Student: A methionine on a loop marks the site on this target, an HTH LytTR-type domain-containing protein from Lachnospiraceae.

The target sequence is: MKINQFRDPGLEEDYMDVHYREYNDEIRRILALTESGNTLWGKREGVQSCLSPEEIYYFETVDRKCFACLKEEVYQVEFGIQSAVERFGPLGFVRISKSAAVNVYKVRQLTADMNMRMQLLLDNGEKVVLNRSYKNEFLQFIKERRMQK

The starting minibinder, 88 residues long, is: SEEEAERKVEFFKELLEEFRRRIREILEEPEDVLRRVLIEYFEEAWEVIHELTEDKDLRLTLLAEGIEFFFDMAELIEEAAEEKRRRQ

The predicted pose of the binder on its target:
């Protein structure tokens, strides 16, 4: 593996380009080392892309696979909902059910139905349901977020 | 300003307390009537959040108050309906 290093004090942020012939365990481990704070990788149609967590609307588990759902695109990620909440909680991600976590800053509207279920309408037109069992976790998340500011 | 934000939170809490009082005054109504009233109040509360502020963090704070209000009243309505069934 060839590595080139350049010091550039003029950068607004550090970055790394990873070029590979095949996605293998070595590449996966390298990308996993870079996944901290506000950076993550997602796969779509066999291609890895660097995702901005601020563009993700929600995470959802389907068939034991976790997906990051953006405005119009969906990427598979290599972590679960609990990890997503722990890593991206500071950006507004909170669990809303066993299988989903939402970016609260993407919620456009709340609605309710005659069965007293609360639905969160997102800015991209999608709806997700706030499960009553996760209500207190949701409210505590907002309270703790206010205290950090 | 922080003082202005606190006034908006207090105003919204007072609005929700008025909605709580109104629901308590009609608890003898049929459960479906109570549910419709609660949904109407919740929708009004949502509109008020948007009229009070454009600040996303303040909206999130007000949203939390609205969510708590909604589920508290839904539980109260369910309990009242159960009590009414026991009396019949």

How do they meet?

Tutor: All the structures and binding effects here are computed, and none is measured. The binder's second helix runs from that methionine, target Met114, along the strand carrying target Leu110. Its third helix covers a hydrophobic patch that includes target Met118, Phe138 and Ile142.

Student: For the first step, does T61I give better affinity than the start?

Tutor: No, predicted affinity is about equal. On the binder's third helix, threonine and isoleucine both rest against target Arg146, so the hydroxyl seems dispensable. Binder Arg36 also loses contact with target Met114.

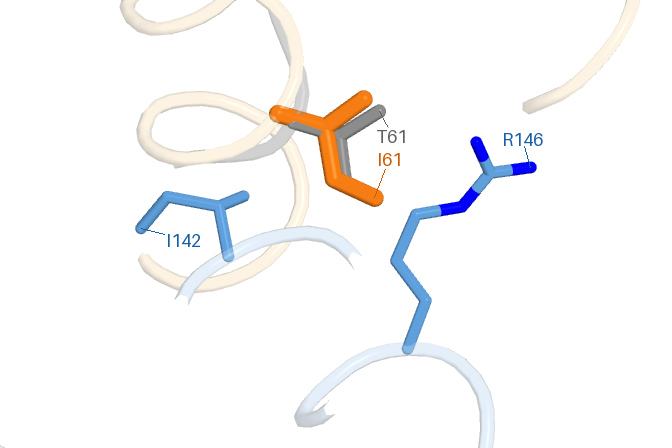
T61I is shown with target Ile142 and Arg146, the old side chain in gray, the new one in orange and target residues in blue. In every panel, a dashed line is a polar contact in that particular model; some don't hold up in repeat predictions, and the text doesn't count them.

Student: How would you categorise I67W: affinity-enhancing, reducing or neutral?

Tutor: Affinity-reducing, in the prediction. Binder Ile67, on the third helix, nestles among target Leu110, Met118, Leu130, Phe138 and Leu139. Tryptophan loses target Leu110 and Leu139, although binder Leu63 gains target Phe138. The broad ring probably fits this patch poorly.

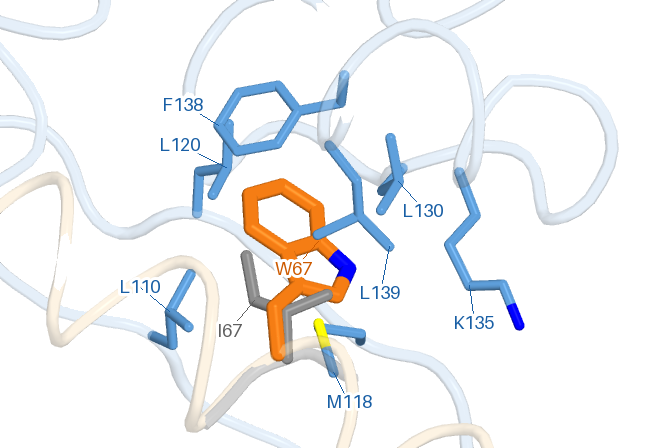
I67W is shown with target Leu110, Met118, Leu130, Phe138 and Leu139.

Student: Is the binder improved by I39W?

Tutor: It appears not; predicted binding worsens. Binder Ile39, on the second helix, lies against target Ala112, Asp113, Met114 and Met116, and tryptophan keeps only the alanine. Binder Glu78 gains target Met116, but binder Arg35 and Arg36 lose their packing against target Met114, suggesting that bulk disturbs the fit at the loop.

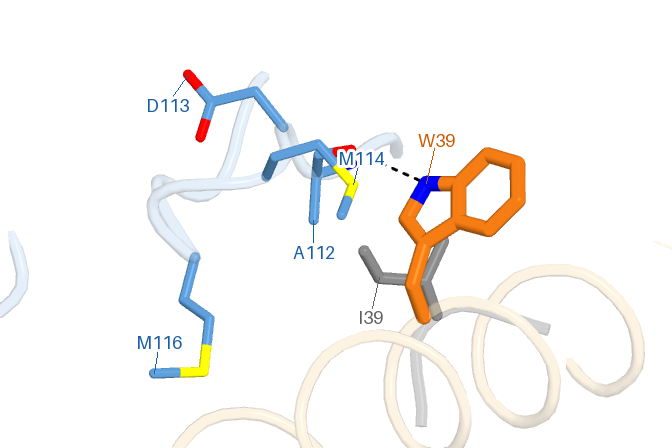
I39W is shown with target Ala112, Asp113, Met114 and Met116.

Student: Does I39N reduce the binder's hold on the target?

Tutor: Yes, the modelled hold is reduced. Asparagine only grazes target Ala112. Again binder Glu78 gains target Met116 and binder Arg36 loses target Met114. With both a large aromatic and a small polar replacement faring worse, the position seems to need isoleucine's compact, nonpolar shape.

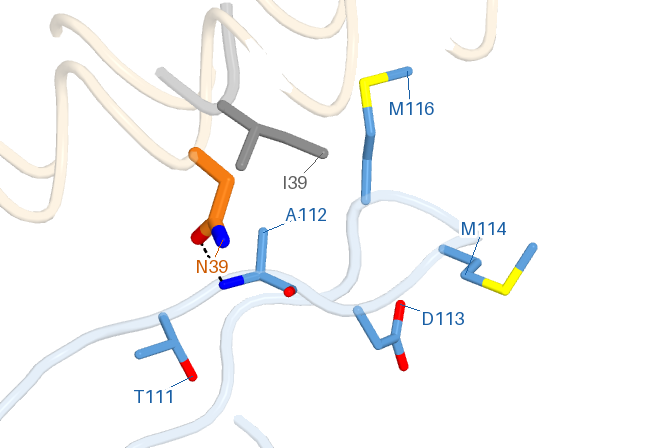
I39N is shown with target Thr111, Ala112, Asp113, Met114 and Met116.

Student: Does K56G give better affinity than the current lead?

Tutor: No, computed affinity is much the same. Binder Lys56, early in the third helix, leans on target Tyr105, which glycine hardly reaches. That contact apparently contributes little.

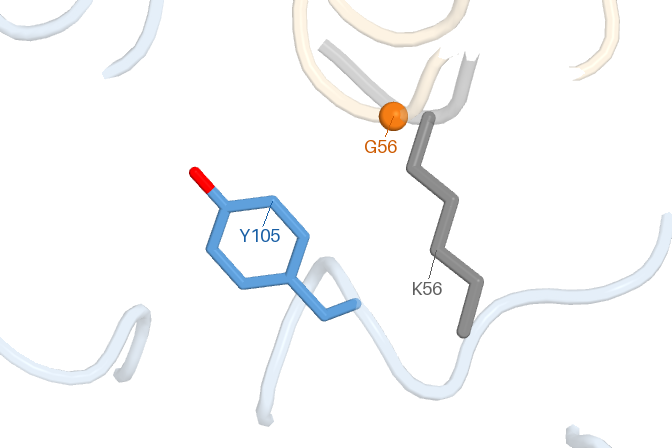
K56G is shown with target Tyr105.

Student: Which category does R36K fall into?

Tutor: Affinity-neutral, as modelled. On the binder's second helix, lysine keeps arginine's positive charge and its contact with target Met114.

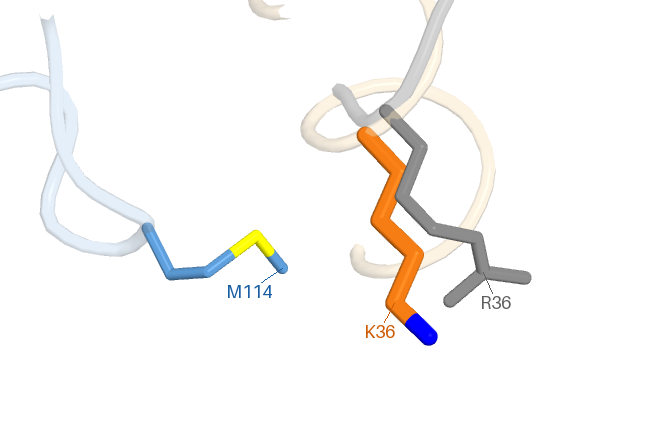
R36K is shown with target Met114.

Student: Does T61Y improve the binder?

Tutor: It appears not; predicted binding is about unchanged. Tyrosine keeps threonine's contact with target Arg146 and adds a hydrogen bond to it. Competition from water may leave that bond with little net value.

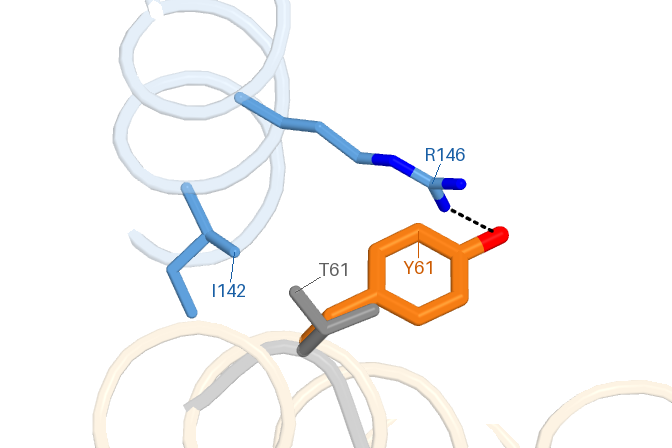
T61Y is shown with target Ile142 and Arg146.

Student: Does L63H loosen the hold?

Tutor: No, the predicted hold is essentially unaffected. On the binder's third helix, histidine meets target Leu110 as leucine does, which may be why it is tolerated. Binder Trp46 loses contact with target Arg108. The start remains the current lead.

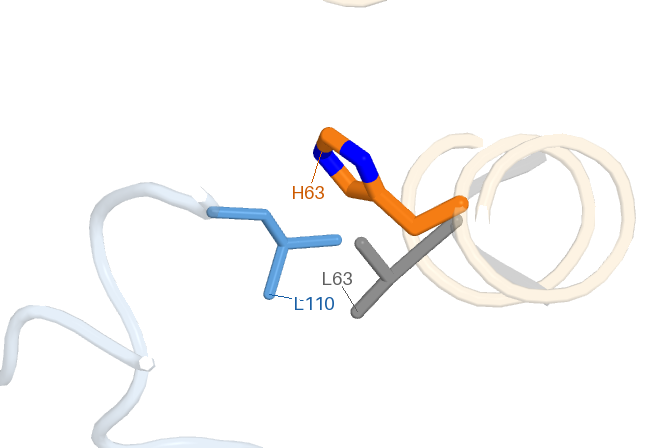
L63H is shown with target Leu110.

Student: Does L63F give better affinity than the current lead?

Tutor: Yes, predicted affinity is better, and L63F is carried forward. Phenylalanine touches target Leu110 just as leucine and histidine do, so the contacts alone don't explain the gain. A large nonpolar ring may cover that leucine more effectively than either.

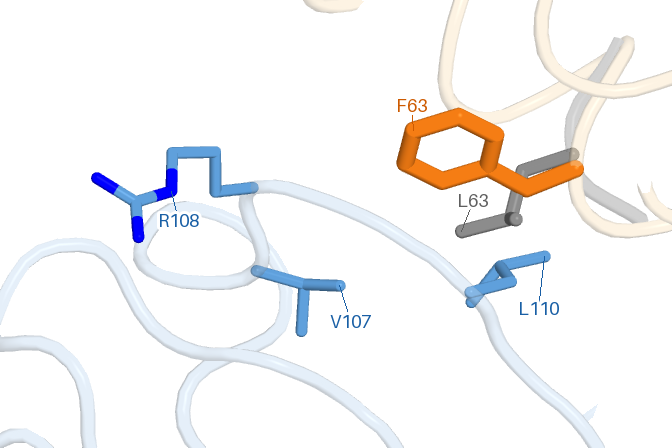
L63F is shown with target Val107, Arg108 and Leu110.

Student: Is F42Y enhancing, reducing or neutral?

Tutor: It is predicted to reduce affinity. Binder Phe42, on the second helix, now contacts target Leu110, Thr111, Ala112 and Met118. Tyrosine loses the alanine, and binder Ile67 loses target Leu130. A new hydrogen bond from binder His50 to the backbone of target Arg108 and a salt bridge from binder Glu68 to target Lys143 don't compensate. The added hydroxyl may crowd a largely nonpolar spot.

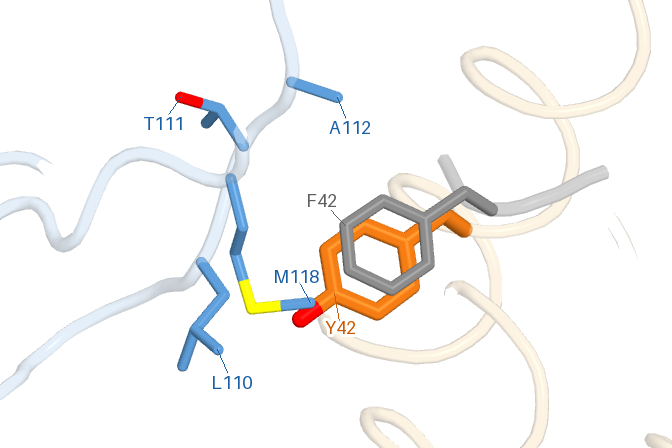
F42Y is shown with target Leu110, Thr111, Ala112 and Met118.

Student: Is the binder improved by R35K?

Tutor: It appears not; computed binding stays about level. Binder Arg35, on the second helix, touches target Met114 and Met116 and forms a hydrogen bond with the former's backbone. Lysine loses the bond but keeps both contacts, which may be enough. Binder Phe63 also gains target Val107.

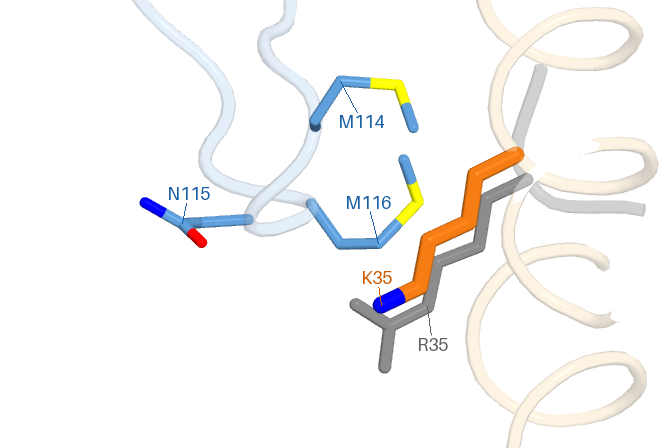
R35K is shown with target Met114, Asn115 and Met116.

Student: Does W46N weaken the hold?

Tutor: No, the predicted hold becomes far firmer, and W46N joins L63F in the current lead. Binder Trp46, on the second helix, lies against target Arg108 and Gln109. Asparagine instead touches target Leu110 and forms a hydrogen bond with its backbone. Binder His50 bonds to the backbone of target Arg108, and binder Phe63 gains target Val107 and Arg108, while binder Ile39 loses target Ala112.

A strand can leave backbone groups free for an amide to pair with. Asparagine plausibly supplies that partner while letting its neighbours settle closer. The histidine's bond is unlikely to be the whole explanation, since it also appears with F42Y.

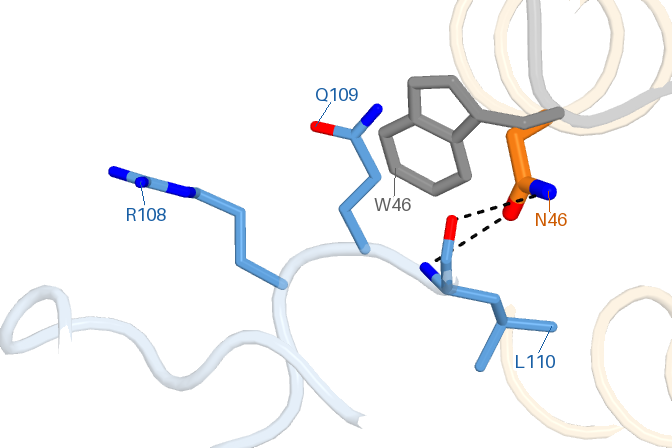
W46N is shown with target Arg108, Gln109 and Leu110.

Student: On this new lead, does R35K give better affinity?

Tutor: No, expected affinity is again about equal. Lysine keeps target Met114 and Met116 while giving up the backbone hydrogen bond, so that bond looks dispensable in both settings. Binder Arg35 stays.

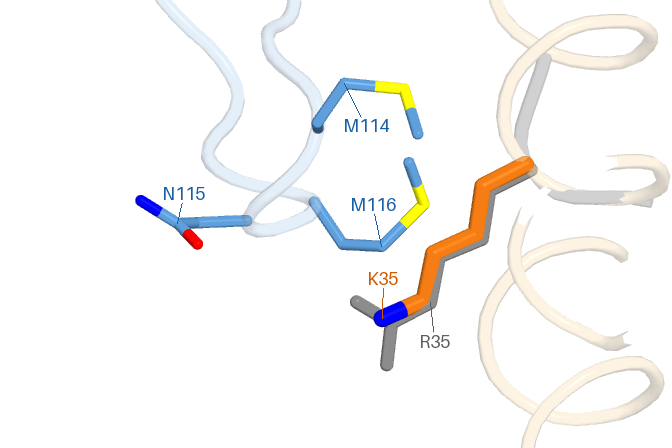
R35K is shown with target Met114, Asn115 and Met116.

Student: How would you categorise F42V?

Tutor: Affinity-enhancing, by prediction, so it enters the current lead. Valine keeps target Leu110 and Thr111 but gives up target Ala112 and Met118. Meanwhile binder Ile39 regains target Ala112, binder Asn46 gains target Gln109, and binder Phe70 gains target Arg117. A smaller side chain may let the surrounding residues seat better. That fits tyrosine's poorer result, although that step precedes W46N.

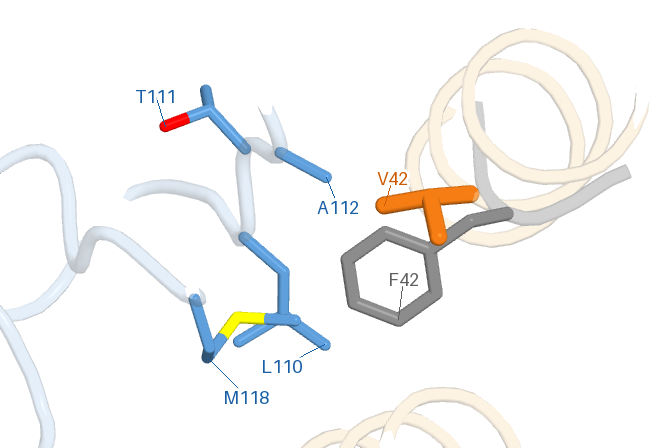
F42V is shown with target Leu110, Thr111, Ala112 and Met118.

Student: Does K56R improve the binder?

Tutor: It appears not; modelled binding is about the same. Arginine rests on target Tyr105 as lysine does. With glycine also tolerated, this binder position seems undemanding.

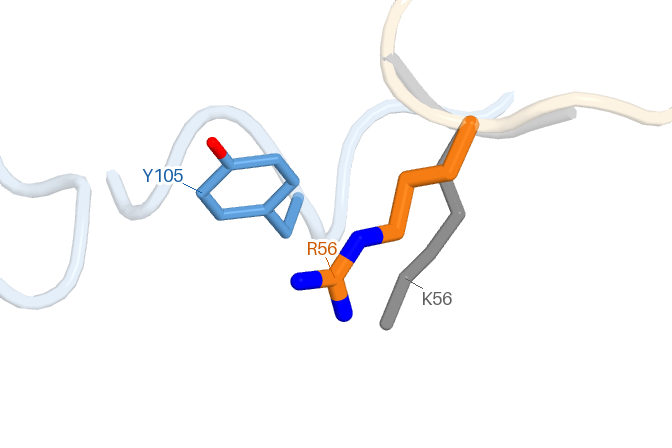
K56R is shown with target Tyr105.

Student: Does G66L reduce the hold?

Tutor: No, the computed hold is about as before. Binder Gly66, on the third helix, scarcely reaches target Leu110. Leucine makes that contact, but binder Val42 loses it, so the two changes may cancel.

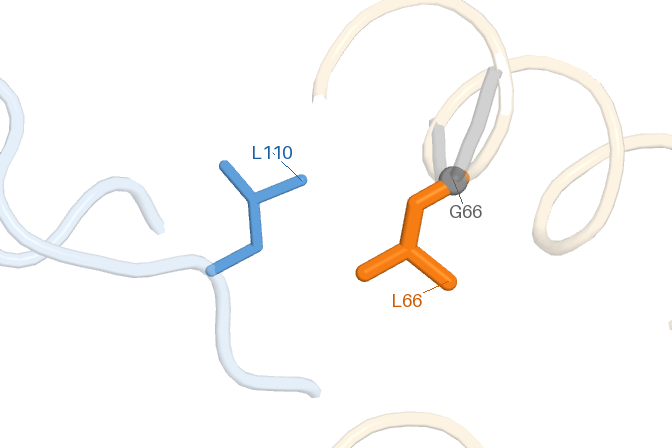
G66L is shown with target Leu110.

Student: Which design comes out best overall?

Tutor: The one carrying F42V+W46N+L63F, which is predicted to bind far better than the start, with a confidently modelled interface.

Its sequence is: SEEEAERKVEFFKELLEEFRRRIREILEEPEDVLRRVLIEYVEEANEVIHELTEDKDLRLTLFAEGIEFFFDMAELIEEAAEEKRRRQ

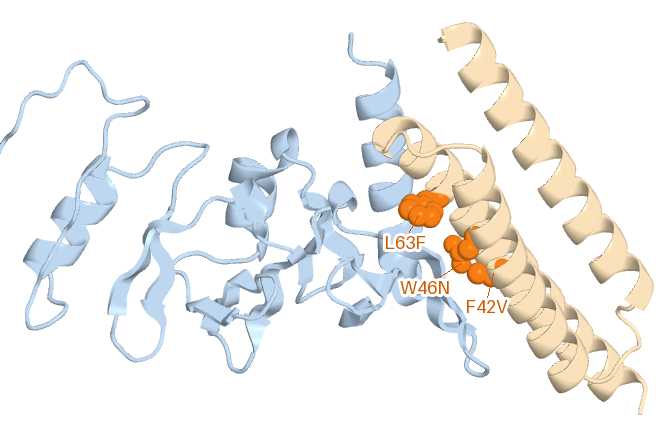
The whole final complex is shown with the target in pale blue, the binder in pale orange and the side chains that differ from the start as orange spheres.

Student: What does this target want from a binder?

Tutor: The predictions favor well-fitted nonpolar side chains beside hydrogen bonds to the target's strand backbone. Around target Leu110, that means a small amide at binder position 46, a compact hydrophobic residue at 42 and a nonpolar aromatic ring at 63. They favor keeping binder Ile39 against the target's Met114 loop and binder Ile67 in the hydrophobic patch. Binder Leu60, Phe70 and Phe71 extend the packing, binder His50 bonds to the strand, and binder Glu78 pairs with target Arg132, though no step tests these.

Binder positions 35, 36, 56, 61 and 66 tolerate the replacements tried without predicted benefit. The choices to avoid in the binder are tryptophan at 39, 46 or 67, asparagine at 39 and tyrosine at 42. At this site, the predictions favor a side chain that suits its neighbours over one that simply adds bulk.